The target is a J domain-containing protein from Bacteroides oleiciplenus.

Target sequence: MNIWNRLIELFNSSTSNHEEMNIVDSIAKSKILYKKLISITHPDRNPTQEELAKVLSERINANRYNYRELKNIEQEVYKKLLKP

Starting nanobody, numbered sequentially along the chain: QVQLQESGGGLVQAGGSLKLSCTASGLELYKYDAGWFRQIARKKREFVASIGVILDRTNYLDSVKGRFIISRDDAKNTLYLQMNSLKPEDTAVYYCAAKDVRRRGDSPELYDYWGQGTQVTVSS

The two are predicted to dock like this:
């Protein structure tokens, strides 16, 4: 079952509410944040911290549509990869 | 070729507002820390504001804090500076700039890419 079709069905339901709108908004935000984080954590751009960058990249990919977890990873990228 | 192009400068009376824009070509701004600097004739470029790629962390020169708001629109590849409550001492050429996220700090020497500047003049 296609995740987009499932979301559209929930959105078109007469029972739709702000929770369903938050889900669509969260997926859109996830795509933007994913693109940003994966570009910064790529191991090629982090040669002195390659192993950490690889672990972070794998977690980012595993959470591609999970905005809340991507925000948690963003904090970790700042603290561990960008802040020495 | 990388190009940063500022716009939105001009003449404004004290207490007024301006919004500067900086559109990038040849690079994707969302991958860079970005900032605004200003220069008064015969002085070194002064840091004004920066916005980081990660967490959108902002930093401001103390004298503009609360009056200026840096932001960006990644879809338009554009950096902004909203300048409110302008004072004559804000008169300067304003530059946008971008740097690698791994370089810490807001010294001009850390910035690799620069615009040509836009004049802001605040009259009494």
């Amino acid at each position: 079952m296609n995740i987009w079709n499932r979301l559209i069905e929930l959105f078109n339901s007469s029972t739709s509410n702000h929770e369903e709108m938050n889900i669509v908004d969260s997926i859109a935000k996830s795509k933007i944040l994913y693109k940003k984080l994966i570009s910064i954590t790529h191991p090629d751009r982090n040669p002195t911290q390659e192993e950490l960058a690889k672990v972070l990249s794998e977690r980012i990919n595993a959470n591609r549509y999970n905005y809340r977890e991507l925000k948690n990873i963003e904090q970790e990228v700042y603290k561990k990869l960008l802040k020495p | 070729q990388v190009q940063l192009q500022e716009s939105g400068g001009g003449l404004v009376q004290a207490g007024g507002s301006l919004k500067l824009s900086c559109t990038a070509s040849g690079l994707e701004l969302y991958k860079y820390d970005a900032g605004w600097f200003r220069q008064i004739a015969r002085k070194k470029r002064e840091f004004v504001a920066s916005i980081g790629v990660i967490l959108d962390r902002t930093n401001y020169l103390d004298s503009v804090k609360g009056r200026f708001i840096i932001s960006r629109d990644d879809a338009k590849n554009t950096l902004y500076l909203q300048m409110n409550s302008l004072k004559p001492e804000d008169t300067a050429v304003y530059y946008c700039a971008a740097k690698d996220v791994r370089r810490r700090g807001d010294s001009p020497e850390l910035y690799d890419y620069w615009g040509q500047g836009t004049q802001v003049t605040v009259s009494s």

All structures and binding effects here are computed estimates that only experiments could confirm.

## Candidate 1

Q: The starting binder has no reliable pose, so its contacts are unknown. If we change R to V at position 102 and R to Y at position 104, both in CDR3, is its predicted hold any different?

A: Yes, it weakens. The pose remains uncertain, so contacts cannot explain why. The start remains the working design.

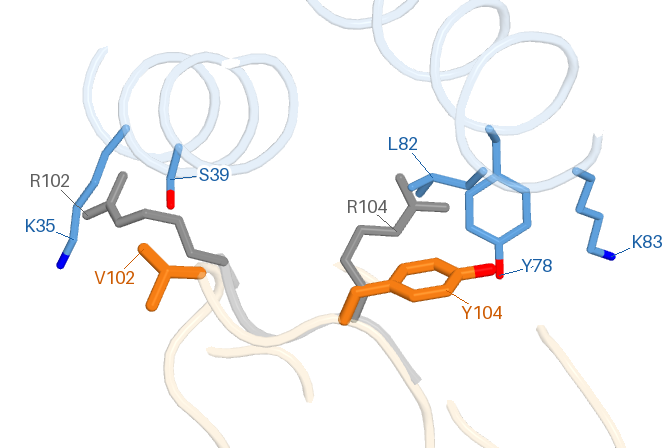
Changes at 102 and 104, with the old binder laid onto the new pose: old side chains gray, new ones orange, and target residues including Y78 and L82 blue. The close-ups each come from a single predicted structure, whose polar contacts are dashed; only those that persist from model to model count as bonds in the text.

## Candidate 2

Q: Again without known contacts, we change V to M at position 53 (CDR2) and R to L at position 102. Is predicted binding up, down or flat?

A: Up, and a pose emerges. M53 lies against target K36 and forms a backbone hydrogen bond with it, while L102 rests on target R45. Leucine may suit that spot by avoiding repulsion between arginines, though neither change is tested alone. Both enter the working design.

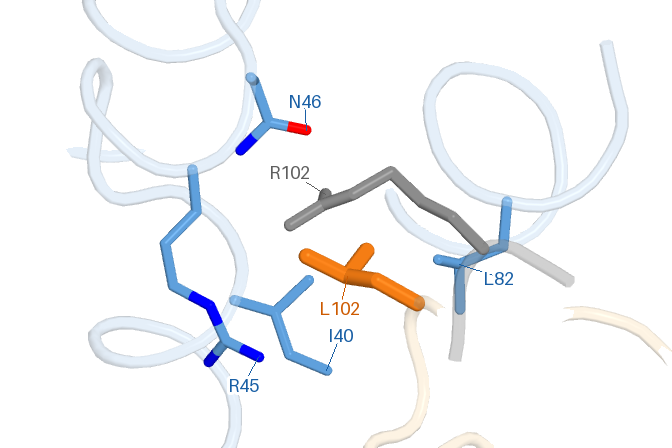
R to L at 102, near target I40 and R45.

## Candidate 3

Q: Binder L55 packs against target E74, Q75 and Y78, with a backbone hydrogen bond to E74; D106 has no stable contact. What happens to predicted affinity with L to G at position 55 and D to N at position 106?

A: It falls sharply, and the pose becomes unreliable. Glycine has no side chain to cover the target's helix, a plausible cause.

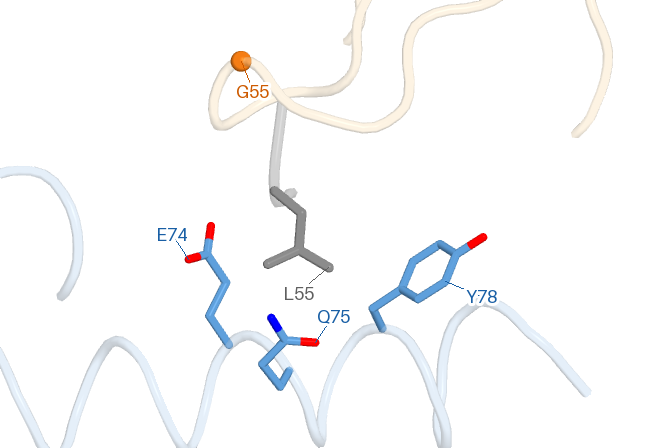
L to G at 55, overlaid on the earlier pose, near target E74, Q75 and Y78.

## Candidate 4

Q: Binder Y30 (CDR1) rests on target I32, K35 and K36, and D100 (CDR3) forms a salt bridge with R45. If we swap Y to W at position 30 and D to Y at position 100, does the modelled grip differ?

A: Yes, it is much weaker, with no dependable pose. Tyrosine cannot replace the negative charge facing R45, and tryptophan may be too bulky.

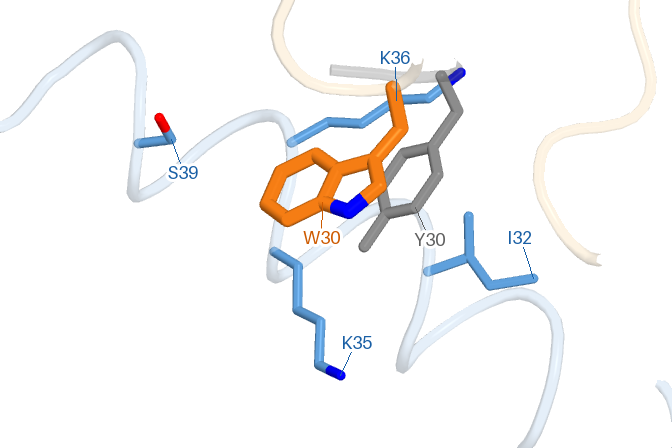
Y to W at 30, near target I32, K35 and K36.

## Candidate 5

Q: We repeat L to G at position 55, the residue covering target E74, Q75 and Y78, adding S to G at position 107, which has no lasting contact. Is expected binding up, down or flat?

A: Down, and the pose is again uncertain. Two setbacks sharing glycine suggest that leucine's packing matters.

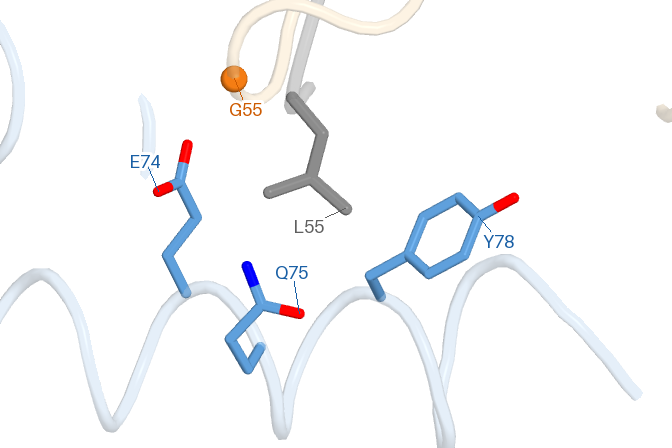
L to G at 55, beside target E74, Q75 and Y78.

## Candidate 6

Q: Binder M53 touches target K36, while R104 hydrogen-bonds to the backbone of L81 and L82 and leans on L82 and P84. How does predicted affinity respond to M to W at position 53 and R to D at position 104?

A: It drops steeply, leaving no trustworthy pose. Aspartate cannot donate arginine's hydrogen bonds, and rigid tryptophan may not fit where flexible methionine does.

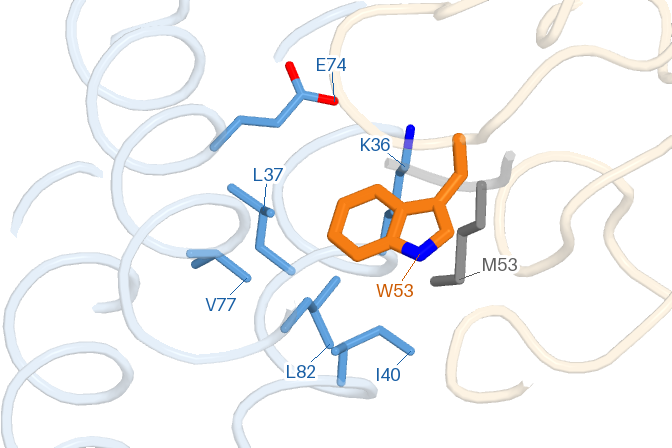
M to W at 53, near target K36, L37 and I40.

## Candidate 7

Q: Binder Y30 covers target I32, K35 and K36; I54 (CDR2) nestles among I40, E74, Y78 and L82. With Y to L at position 30 and I to N at position 54, does the predicted hold shift?

A: Yes, it loosens greatly, and the model cannot place the binder reliably. Polar asparagine probably suits this largely hydrophobic patch poorly, and losing the ring at 30 may also cost.

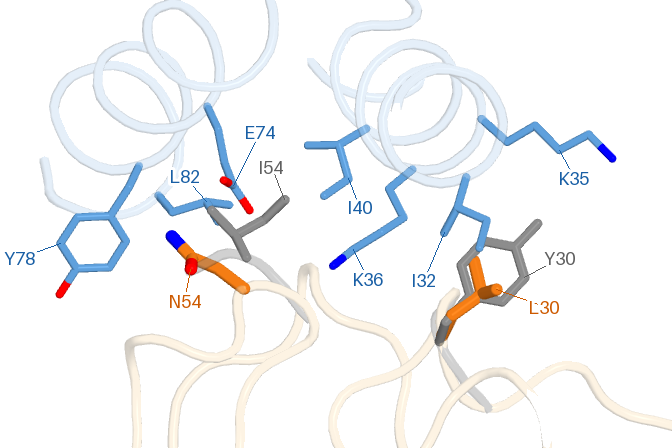
Y to L at 30 and I to N at 54, overlaid on the earlier pose, near target I32, K36, I40 and Y78.

## Candidate 8

Q: We change Y to D at position 30, facing target I32, K35 and K36, and L to M at position 55, facing E74, Q75 and Y78. Up, down or flat for computed binding?

A: Down. M55 keeps leucine's contacts, but D30 only grazes K36, and binder I54 and R57 lose their contacts with target Y78. A negative charge near the lysines seems a poor substitute for a ring, though methionine may share responsibility.

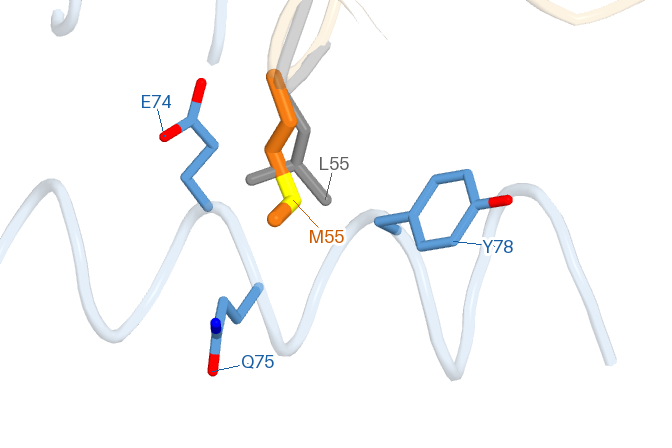
L to M at 55, near target E74, Q75 and Y78.

## Candidate 9

Q: Binder I54 meets target I40, E74, Y78 and L82, and R104 holds L81, L82 and P84. What becomes of predicted affinity after I to Y at position 54 and R to K at position 104?

A: It falls a long way, with no convincing pose. Tyrosine may crowd the patch, and lysine keeps the charge but lacks arginine's broad hydrogen-bonding head.

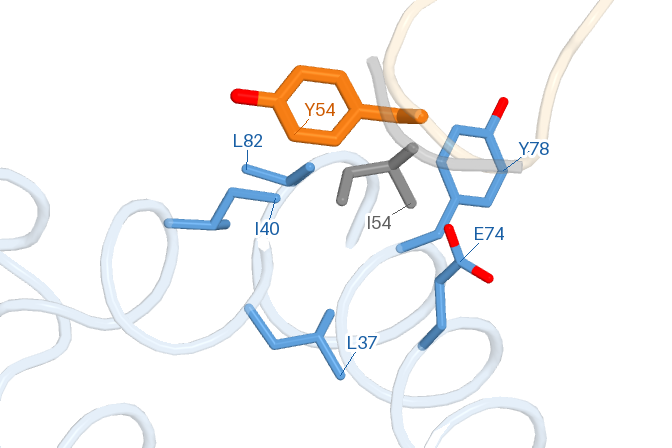
I to Y at 54, near target I40, Y78 and L82.

## Candidate 10

Q: Binder D100 pairs with target R45, and R104 bonds to the backbone of L81 and L82. If we swap D to I at position 100 and R to K at position 104, is the expected hold different?

A: Yes, far weaker, and the pose is unresolved. Isoleucine cannot form the salt bridge, though lysine could also contribute.

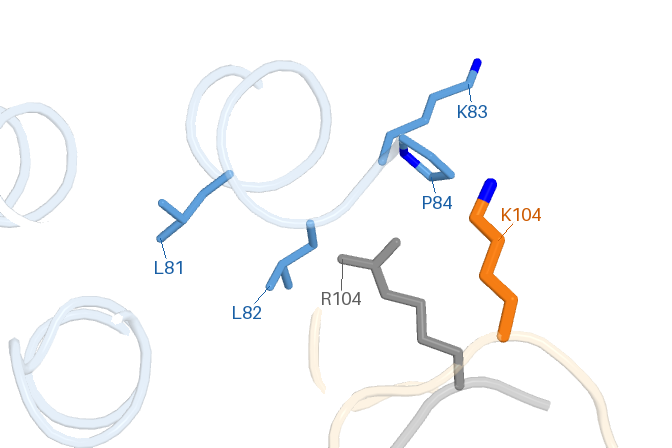
R to K at 104, near target L81, L82 and P84.

## Candidate 11

Q: Next come Y to N at position 30, over target I32, K35 and K36, and R to T at position 104, beside L81, L82 and P84. Is modelled binding up, down or flat?

A: Far down, without a reliable pose. Both replacements are smaller and probably reach less of the target.

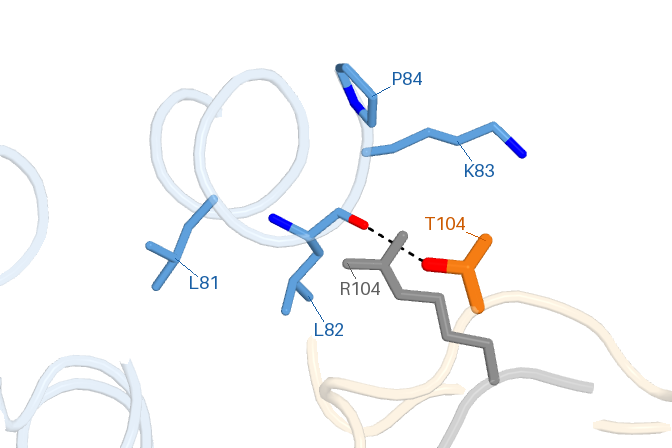
R to T at 104, near target L81, L82 and P84.

## Candidate 12

Q: Binder Y30 lies on target I32, K35 and K36, and L55 on E74, Q75 and Y78. Where does predicted affinity go with Y to N at position 30 and L to E at position 55?

A: It falls heavily, and the placement is doubtful. Glutamate may repel target E74, while asparagine again removes the ring.

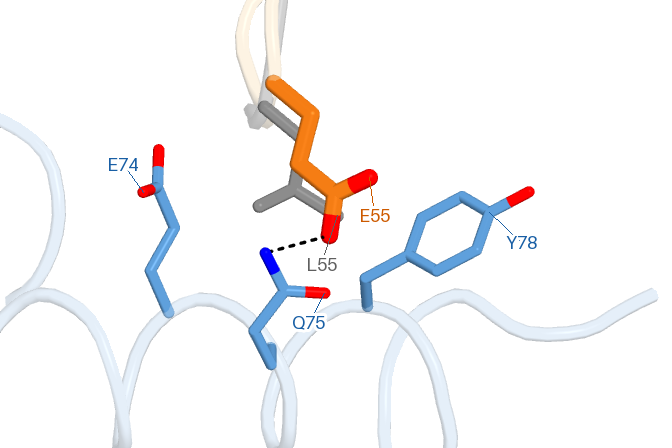
L to E at 55, near target E74, Q75 and Y78.

## Candidate 13

Q: At those same two contact sites, we change Y to F at position 30 and L to G at position 55. Does the computed grip differ?

A: Yes, it is much poorer, with no settled pose. Glycine at 55 has accompanied setbacks before, so this says little about phenylalanine.

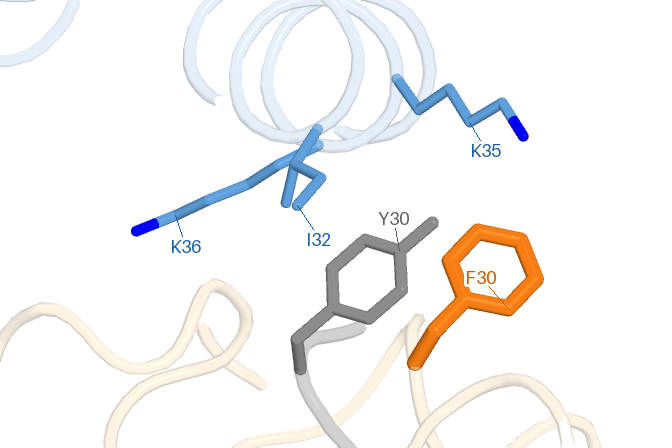
Y to F at 30, near target I32, K35 and K36.

## Candidate 14

Q: We pair Y to F at position 30, over target I32, K35 and K36, with V to A at position 101 (CDR3), which packs against I40. Up, down or flat for predicted binding?

A: Far up. F30 keeps all three contacts, so tyrosine's hydroxyl appears dispensable, while A101 only brushes I40 and L82. Binder D56 and framework D74 gain salt bridges to target K36. The smaller side chains may let the binder settle differently, but neither can be credited alone. Both join the working design.

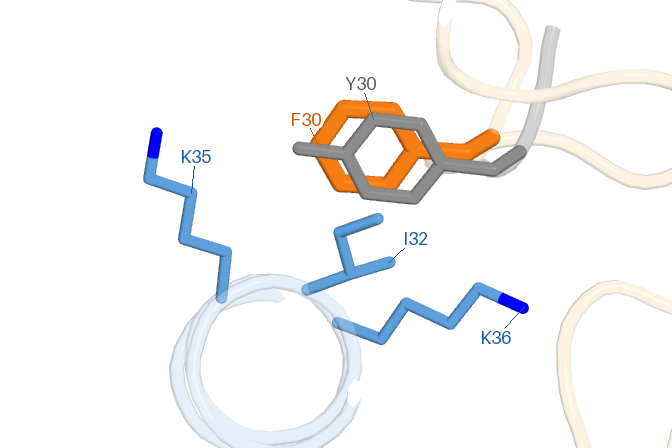
Y to F at 30, beside target I32, K35 and K36.

## Candidate 15

Q: Binder K31 (CDR1) scarcely reaches target K35 and S39, while L102 packs against I40 and R45. How does predicted affinity move with K to W at position 31 and L to I at position 102?

A: It falls. W31 lies against K35 and K36, I102 keeps leucine's contacts, and R104 gains contacts with L81 and L82. However, F30 loses K35, and both salt bridges to K36 disappear. Tryptophan may disturb a better arrangement around these lysines.

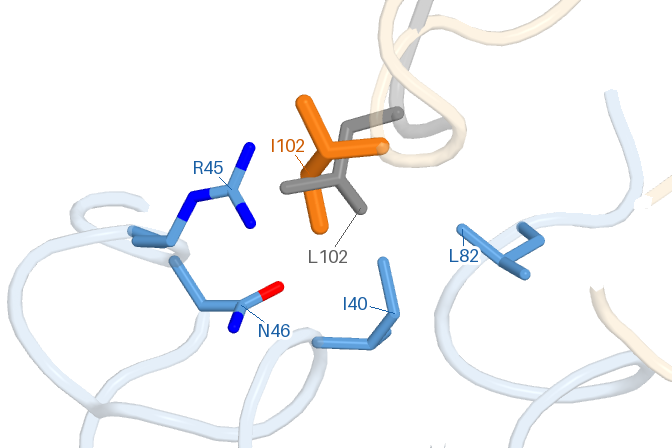
L to I at 102, near target I40 and R45.

## Candidate 16

Q: Binder M53 now touches target K36 and I40, and L102 touches I40 and R45. If we swap M to E at position 53 and L to I at position 102, is the predicted hold altered?

A: Yes, it weakens greatly, and no clear pose remains. Isoleucine kept its contacts previously, so glutamate beside hydrophobic I40 is the likelier cause.

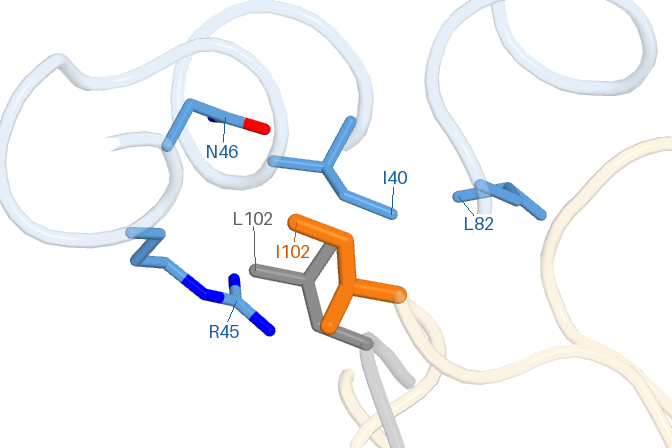
L to I at 102, beside target I40 and R45.

## Candidate 17

Q: Binder L55 covers target E74, Q75 and Y78, and D100 pairs with R45. After L to F at position 55 and D to G at position 100, is expected binding up, down or flat?

A: Far down, with the pose uncertain. Glycine forfeits the salt bridge, and phenylalanine may fit the helix poorly.

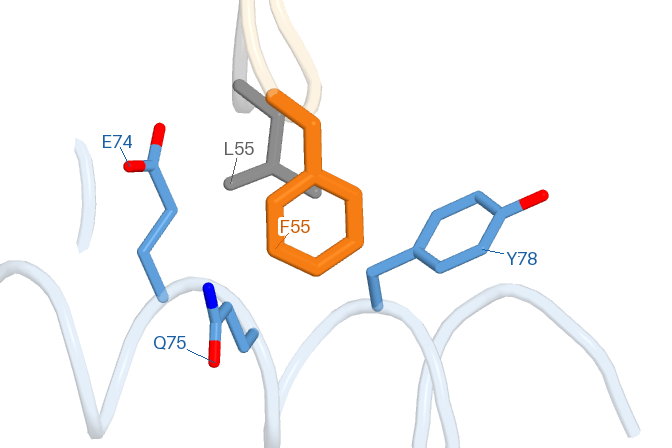
L to F at 55, near target E74, Q75 and Y78.

## What the predictions favor

Candidate 14 is the best overall, carrying F30, M53, A101 and L102. It is predicted to bind far better than the start, with moderate confidence in its interface.

Final sequence: QVQLQESGGGLVQAGGSLKLSCTASGLELFKYDAGWFRQIARKKREFVASIGMILDRTNYLDSVKGRFIISRDDAKNTLYLQMNSLKPEDTAVYYCAAKDALRRGDSPELYDYWGQGTQVTVSS

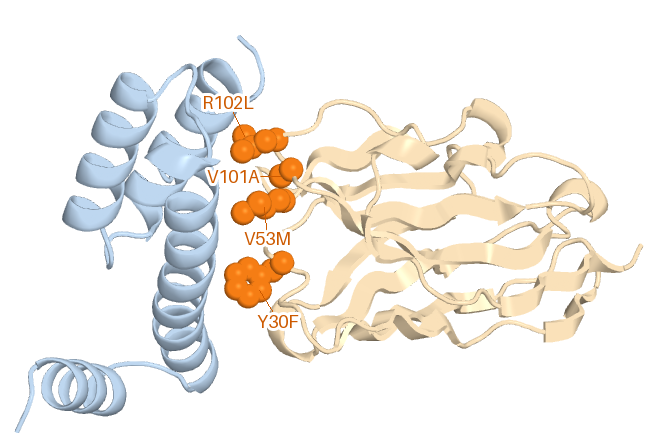
The final complex, target pale blue and binder pale orange, with side chains that differ from the start as orange spheres.

The predictions favor a hydrophobic center: binder M53, I54 and L102 around target I40, L55 against E74, Q75 and Y78, and a phenyl ring at 30 over I32, K35 and K36. Polar contacts surround it. Binder D56 and D74 pair with target K36, despite the like charge of binder R72 nearby, and D100 pairs with R45. Binder R57 hydrogen-bonds to target Y78, and R104 to the backbone of L82.

Because changes come in pairs, individual preferences remain inferences. The predictions argue against glycine at 55, polar or large aromatic replacements at 53 to 55, small polar residues at 30, tryptophan at 30 or 31, and giving up either D100 or R104.